The binder covers a mostly helical patch on its target, a DUF47 family protein from Bacillus, where exposed nonpolar side chains lie among acidic and basic ones. It is a nanobody of 118 residues, and it reaches this surface with its three binding loops, CDR1, CDR2 and CDR3, and a little of its framework. Every structure and every effect on binding described here comes from computation, not measurement.

Target sequence: MDDVVKMNQFLESDLRMAIVEVICIEELARMLVRAVHEGDSERAENAIRDIRKSHNELNRLRENKRKFSDAMKIMEQSQSLTELIEKLERMF

Starting binder: EVQLVESGGGLVQPGGSLTLSCAASGSTSLFILTAWYRQAPGKKRELVAGISRSGRIGYMDSVKGRFTISRDNAKNSVYLQMNSLRAEDTAVYYCAAKLPGDISKTYWGQGTLVTVSS

Predicted complex (target, then binder):
Amino acid sequence: MDDVVKMNQFLESDLRMAIVEVICIEELARMLVRAVHEGDSERAENAIRDIRKSHNELNRLRENKRKFSDAMKIMEQSQSLTELIEKLERMF
Amino acid sequence: EVQLVESGGGLVQPGGSLTLSCAASGSTSLFILTAWYRQAPGKKRELVAGISRSGRIGYMDSVKGRFTISRDNAKNSVYLQMNSLRAEDTAVYYCAAKLPGDISKTYWGQGTLVTVSS
């Protein structure tokens, strides 16, 4: 848990999924380095592919946090119900 | 095809102990990450403990000091030793794993029931 620094990148509801993906990347990176040392190009390519998939999932989870933060700013900045509706409609 | 099979569930009195096992079949690769989840009736499934390929371990707060996760690489198996069991530990326990080659897929077992009752 403490090894996943700066977990403020994610919504609380996404935190467990994010931790899983970070741990997967850590283990896959170790496998990649070993495959490189052993000259096993197929295993190295497989590890790279898996790492890309886990990294893409982390980016999706970070985007959830960003979307929530943007919606909260719109709610805080609005002076009336009409203004709020107009700002939210422009987001979608 | 990779399959996970849980075993070791049963009925036990409060304060008792059980050992759960999760064994893989159809795979020659070691797990990247294995975790135990549990789901009590009417509740959401929750993460209990996890162990990574390199031996990194984590527990949910309510089981720390009572549960121990471990791994036997020769058998490609993961265990959950549960001590000082309480009624609130009653649940179906599932193992879940990630394997190299398709990291986006999570493999799940069928579950094993643990009942803690007087």

Residues are numbered sequentially along each chain, not by an antibody numbering scheme. Each mutant is made from and compared with the baseline, meaning the best design so far, which at first is the starting binder.

## Mutant 1: D102K

D102, in the binder's CDR3, forms a salt bridge with target K53, and D102K reverses its charge. This variant is predicted to engage the target about as strongly as the baseline does, so the baseline stays. The lysine only grazes target D50, and binder I103 loses its backbone hydrogen bond to that residue. The salt bridge seems to contribute little, as is common for charge pairs that water can reach.

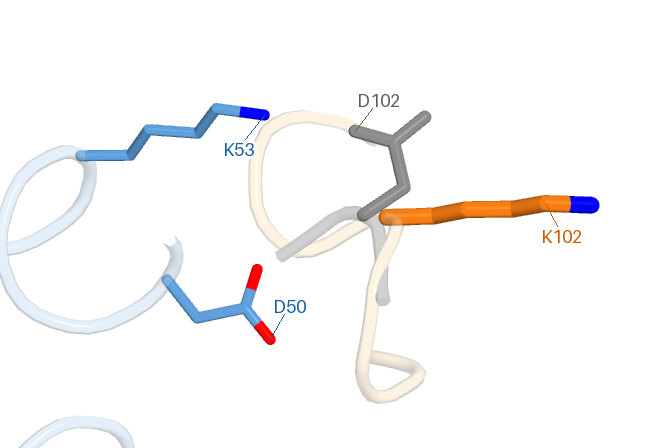
D102K with target D50 and K53, showing the old side chain in gray, the new one in orange and target residues in blue. Each close-up shows one of several predicted models, with close polar atoms joined by dashes; the text goes by what most predictions agree on, which may be fewer bonds.

## Mutant 2: G101R

Binder G101, also in CDR3, hydrogen-bonds through its backbone to target D50. If G101R is applied, predicted binding drops sharply, and the substitution is rejected. The mutant cannot be placed reliably on the target. Glycine lets a backbone turn tightly and approach a partner closely, and arginine may prevent either, even though its charge complements the aspartate.

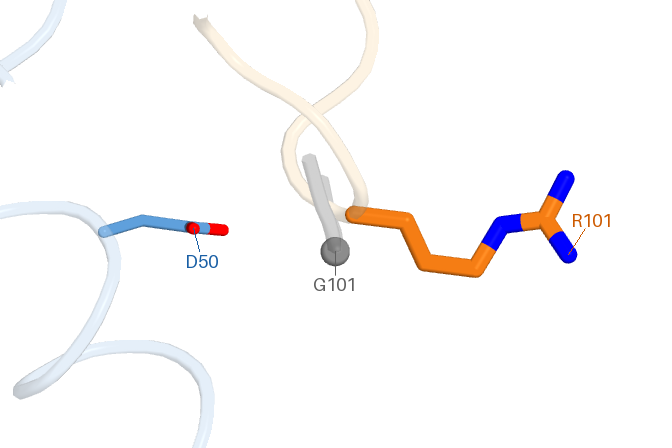
G101R beside target D50.

## Mutant 3: R53F

In CDR2, binder R53 lies against target E27 and M31. Carrying R53F, the binder is expected to attach less firmly, so arginine stays. The modelled complex is too uncertain to show what the phenylalanine touches. Possibly a rigid ring cannot follow this surface as a flexible chain can.

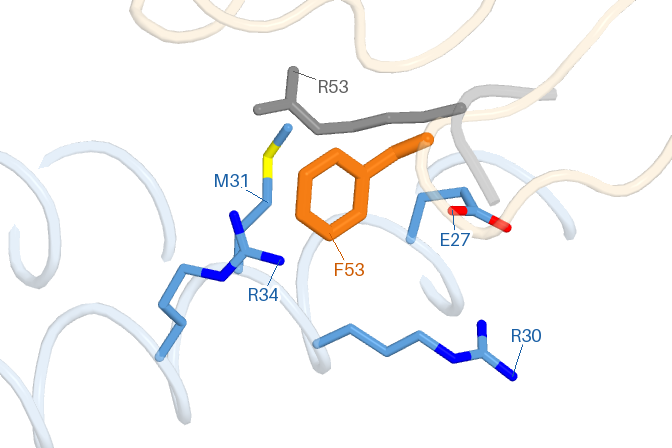
R53F with target E27, R30, M31 and R34.

## Mutant 4: G101Q

Glutamine puts a neutral, polar side chain on binder G101, whose backbone bonds to target D50. When G101Q is introduced into the baseline, predicted binding is greatly weakened, and glycine is kept. No dependable binding arrangement emerges. Since charged and neutral replacements both cost so much, the likely problem is lack of room or a backbone shape that favors glycine.

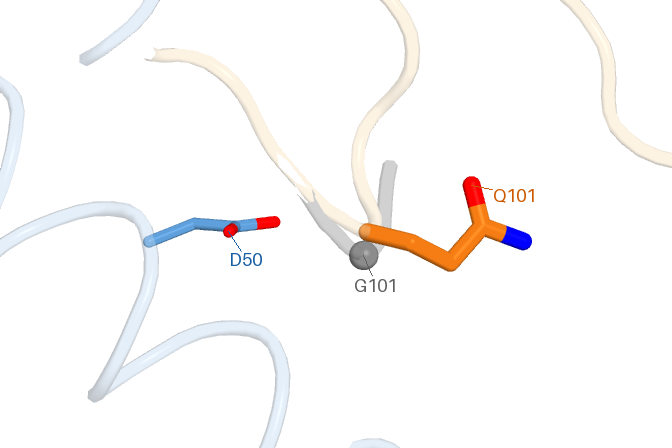
G101Q, laid onto the baseline's pose, with target D50.

## Mutant 5: R53K

R53K keeps a long, positive side chain where binder R53 rests on target E27 and M31. The prediction for this mutant is essentially unchanged binding, and the baseline stands. Lysine only brushes those same residues, which suggests that neither arginine's guanidinium group nor its closer packing is essential.

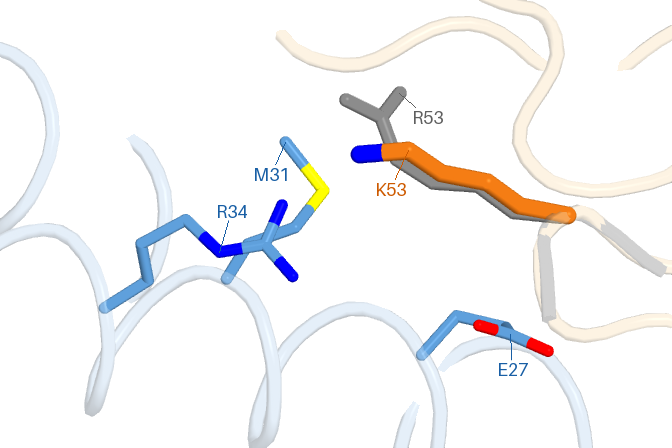
R53K with target E27, M31 and R34.

## Mutant 6: I103Y

Binder I103, in CDR3, nestles among target C24, L28, D50 and K53, and its backbone hydrogen-bonds to that D50. The binder bearing I103Y falls far short of the baseline in predicted binding and is set aside. Its position on the target is uncertain. A reasonable inference is that tyrosine's large ring does not fit the space that isoleucine fills.

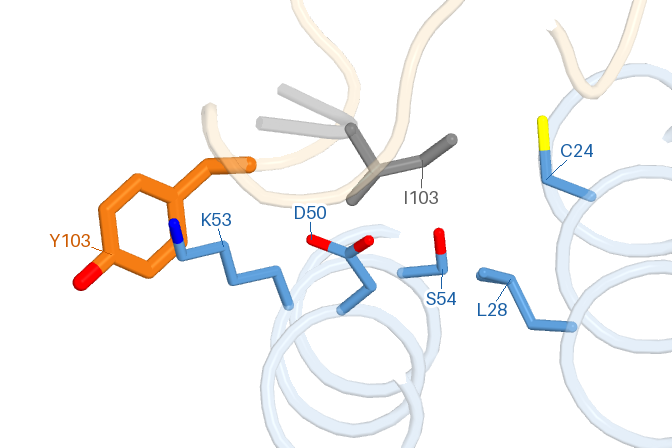
I103Y, laid onto the baseline's pose, with target C24, L28, D50, K53 and S54.

## Mutant 7: R56N

R56, in the binder's CDR2, makes a salt bridge with target E26. The R56N variant is predicted to engage the target less strongly than the baseline and is not kept. Asparagine makes only glancing contact with target E27 and R30. Short and uncharged, it cannot replace the salt bridge, whose loss probably explains the decline.

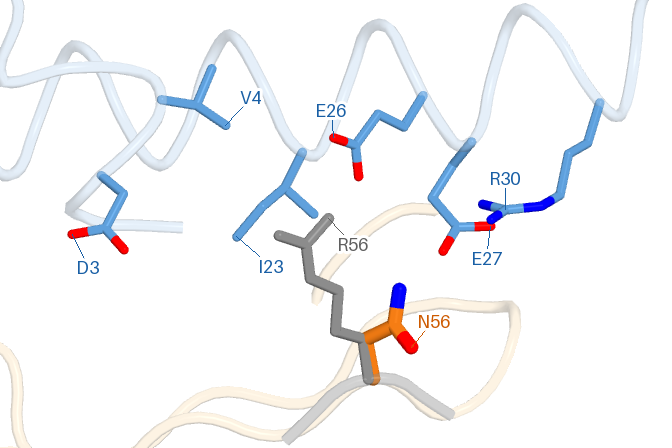
R56N with target D3, V4, I23, E26, E27 and R30.

## Mutant 8: R53M

Methionine offers length and flexibility without charge where binder R53 meets target E27 and M31. If R53M is applied, predicted binding stays about level, and the baseline is retained. The methionine lies against the same residues. Arginine therefore seems to serve here mainly through its hydrocarbon stem, despite the acidic residue nearby.

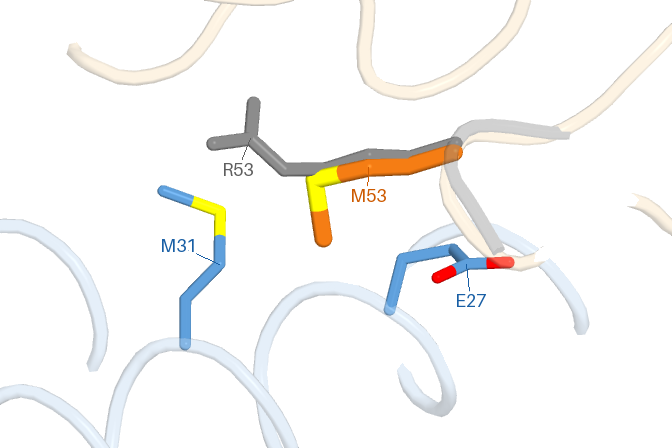
R53M with target E27 and M31.

## Mutant 9: I103H

Histidine brings a polar ring to the site where binder I103 contacts target C24, L28, D50 and K53. Carrying I103H, the binder is expected to attach less firmly, so isoleucine remains. The histidine merely skims target K53. Losing the nonpolar contact with target C24 and L28 is a likely cause.

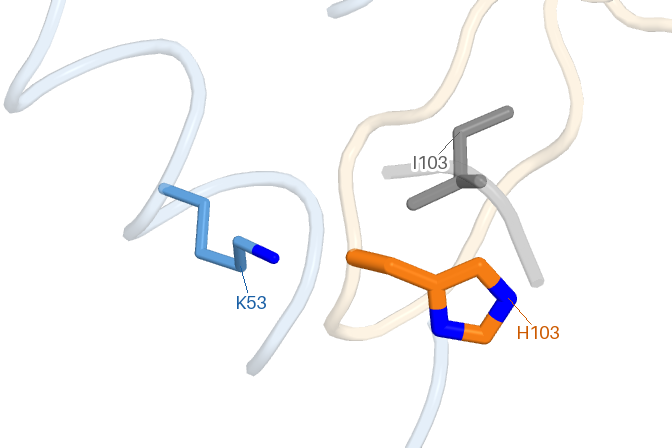
I103H near target K53, with the baseline binder laid onto the mutant's pose.

## Mutant 10: R53S

Serine greatly shortens the side chain that binder R53 lays along target E27 and M31. When R53S is introduced, predicted binding is weakened, and the substitution is dropped. Serine hydrogen-bonds to target E27 but no longer packs against M31. Taken with the lysine, methionine and phenylalanine mutants, this suggests a preference for a long, flexible chain, charged or not.

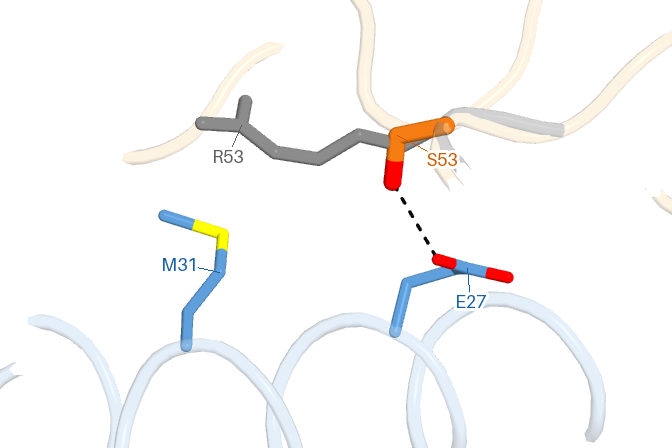
R53S with target E27 and M31.

## Mutant 11: I32R

Binder I32, in CDR1, sits against target C24, E27, L28 and M31. For I32R, the prediction is much weaker binding than the baseline's, so isoleucine is kept. No trustworthy model of the complex results. Arginine would probably crowd this largely nonpolar patch and bury a charge there, a cost that target E27 apparently cannot offset.

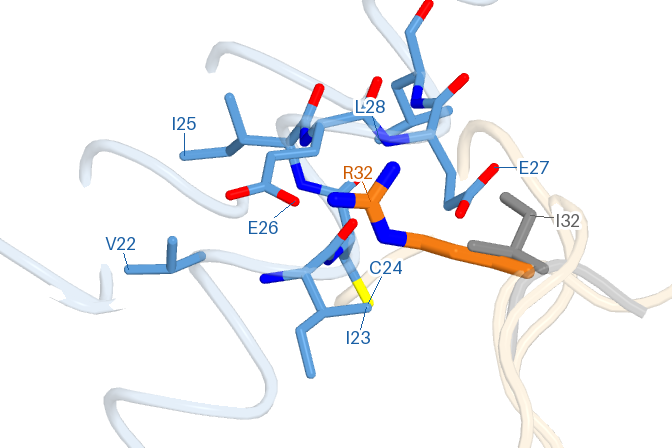
I32R, laid onto the baseline's pose, with target residues including I23, C24, E27 and L28.

## Mutant 12: S54F

Binder S54, in CDR2, hydrogen-bonds to target E27 through both backbone and side chain, and touches target R30. The binder bearing S54F underperforms the baseline in predicted binding and is not carried forward.

Phenylalanine keeps the backbone bond and spreads over target E27, R30, M31 and R34. Binder R53 trades packing against target E27 for a backbone bond, binder R56 reaches target I23, and binder K98 pairs with target E21. However, the serine's hydroxyl bond is gone, as is the backbone bond from binder I103 to target D50. These losses may outweigh the broader contact.

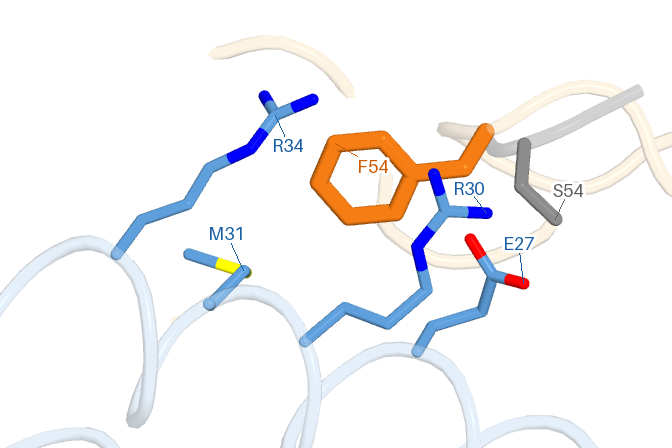
S54F with target E27, R30, M31 and R34.

## Mutant 13: S52L

Binder S52, in the same loop, sits against target E27 and hydrogen-bonds to it. The S52L variant is predicted to engage the target far less strongly than the baseline and is rejected. Its contacts cannot be assigned with confidence. Leucine is bulkier and has no hydroxyl, so it plausibly crowds the glutamate while depriving it of a polar partner.

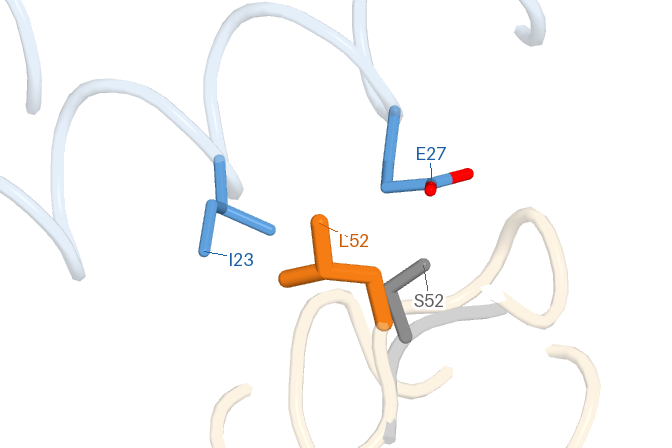
S52L, laid onto the baseline's pose, with target I23 and E27.

## Mutant 14: P100F

P100, in the binder's CDR3, rests on target M31. If P100F is applied, predicted binding goes up, and this mutant becomes the baseline.

The phenylalanine keeps contact with target M31 and extends to L28, R43, N46 and A47. Elsewhere, binder L33 gains contact with target C24 and binder K98 forms a salt bridge with target E21, while binder R53 loses its packing against target E27 and M31. The ring probably helps by covering nonpolar surface between helical segments that proline is too short to reach.

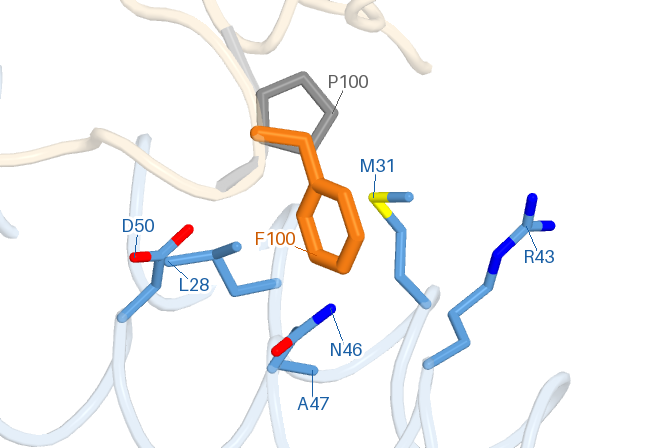
P100F with target L28, M31, R43, N46, A47 and D50.

## Mutant 15: I103L

In the new baseline, binder I103 still lies against target C24, L28, D50 and K53. Leucine has the same size but branches one carbon farther from the backbone. Carrying I103L, the binder is expected to attach much less firmly, so isoleucine stays.

Leucine keeps those contacts except the one with target K53, while binder I32 picks up target M31 and binder D102 pairs with target K53. These modest changes do not explain so large a drop. With tyrosine and histidine also disfavored, isoleucine's exact shape may be what matters.

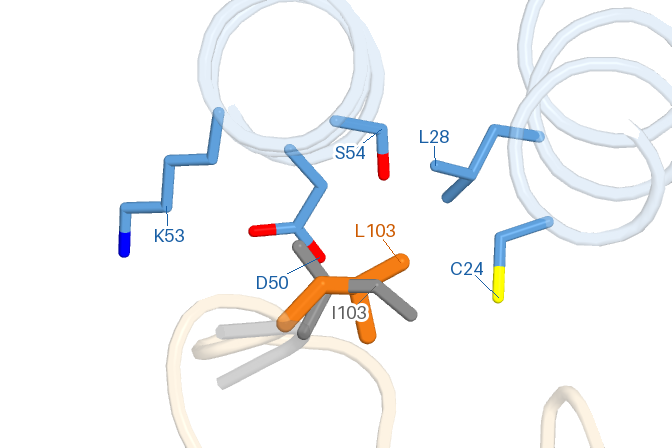
I103L with target C24, L28, D50, K53 and S54.

## Mutant 16: F100W

Tryptophan enlarges the ring with which binder F100 covers target L28, M31, R43, N46 and A47. When F100W is introduced, predicted binding is greatly weakened, and phenylalanine is retained. Tryptophan touches the same residues, while binder K98 gains contact with target V20 and binder D102 pairs with target K53. The contacts leave the loss unexplained, though the larger ring may fit only with strain.

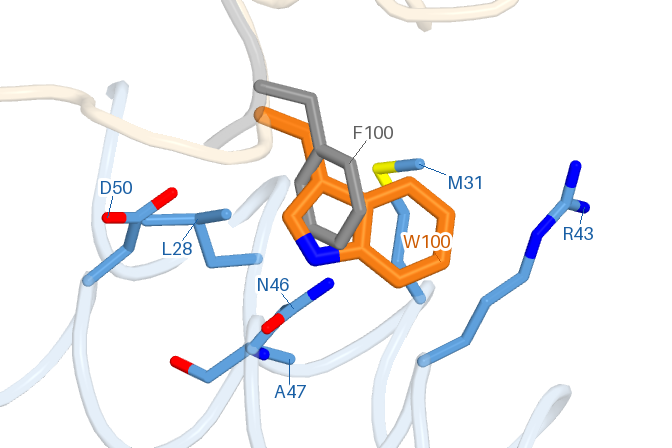
F100W with target L28, M31, R43, N46, A47 and D50.

## Mutant 17: L99N

Binder L99, in CDR3, has only marginal contact with target D50. For L99N, predicted binding is about the same, and the baseline does not change. Asparagine is just as loosely associated with that aspartate. Binder R53 regains target M31, and binder S54 loses target R30. Position 99 probably tolerates the added polarity because its side chain takes little part in the interface.

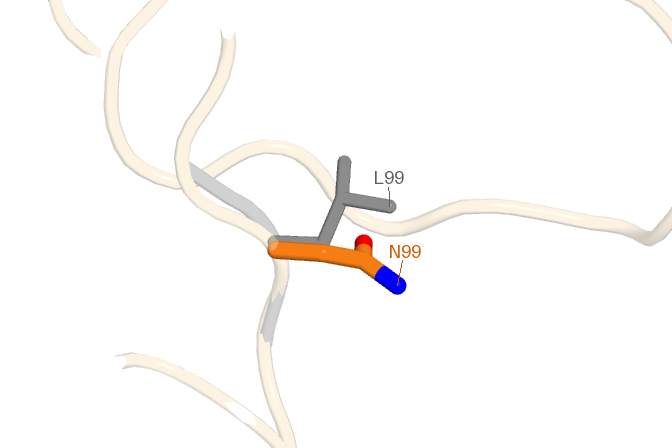
L99N, with no target residue close enough to be drawn.

## Mutant 18: G58I

G58, in the binder's CDR2, makes no consistent contact with the target. The binder bearing G58I outperforms the baseline in predicted binding and replaces it, carrying P100F along.

Isoleucine settles against target I19 and I23. Binder E46, in the framework, gains a salt bridge with target R16, and binder R53 again lies on target E27 and M31, although binder K98 loses its bridge to target E21. The likely benefit is that a branched hydrocarbon side chain covers nonpolar surface that glycine leaves open. Unlike G101, this binder glycine appears to have room beside it.

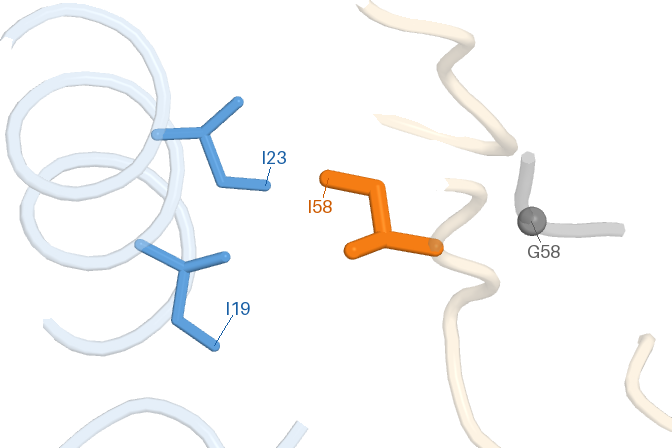
G58I with target I19 and I23.

## Mutant 19: D102E

D102E lengthens by one carbon the acidic CDR3 side chain that pairs with target K53. This variant is predicted to engage the target about as strongly as the baseline, so aspartate stays. Glutamate gives up the salt bridge and lightly touches target D50, to which binder I103 loses its backbone bond. As with D102K, the charge pair appears dispensable.

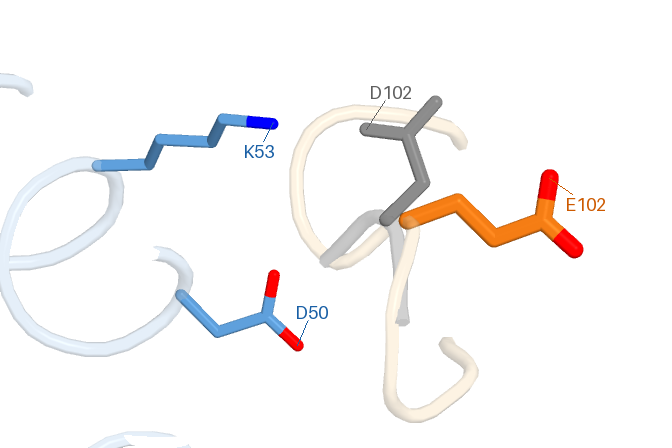
D102E with target D50 and K53.

## What this target wants from a binder

The best design overall carries G58I+P100F, and its predicted binding is far better than that of the starting binder. Its interface is modelled with confidence.

Final binder: EVQLVESGGGLVQPGGSLTLSCAASGSTSLFILTAWYRQAPGKKRELVAGISRSGRIIYMDSVKGRFTISRDNAKNSVYLQMNSLRAEDTAVYYCAAKLFGDISKTYWGQGTLVTVSS

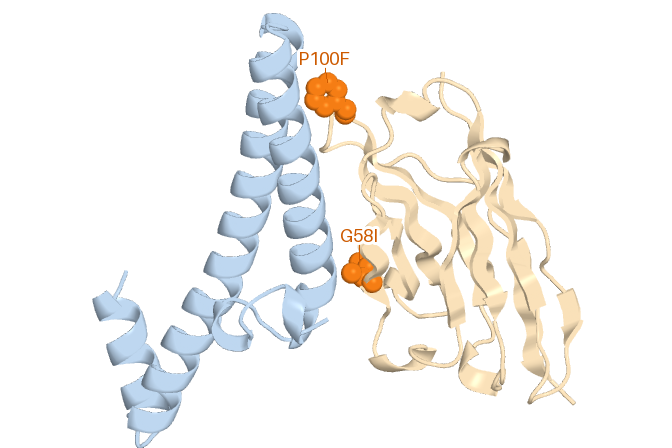
The whole final complex, with the target in pale blue, the binder in pale orange and the side chains changed by G58I+P100F as orange spheres.

The predictions favor closely fitted nonpolar side chains over the target's helices. Binder I58 covers target I19 and I23, binder I32 and I103 meet target C24 and L28, and binder F100 spans from target L28 and M31 to R43, N46 and A47. Shape seems to matter along with hydrophobicity, since even leucine at binder position 103 or tryptophan at 100 is strongly disfavored.

For the target's acidic residues, the predictions favor small hydrogen-bonding serines at binder positions 52 and 54 facing target E27, arginine at 56 reaching target E26, and glycine at 101 bringing the backbone up to target D50. Binder position 53 does best with a long, flexible chain, with or without charge, while positions 99 and 102 accept the substitutions tried.

The changes to avoid in the binder, by these predictions, are a large charged residue at 32, bulky nonpolar groups at 52 or 54, a rigid ring or short side chain at 53, a short neutral one at 56, an oversized ring at 100, a long side chain at 101, and a ring or altered branching at 103.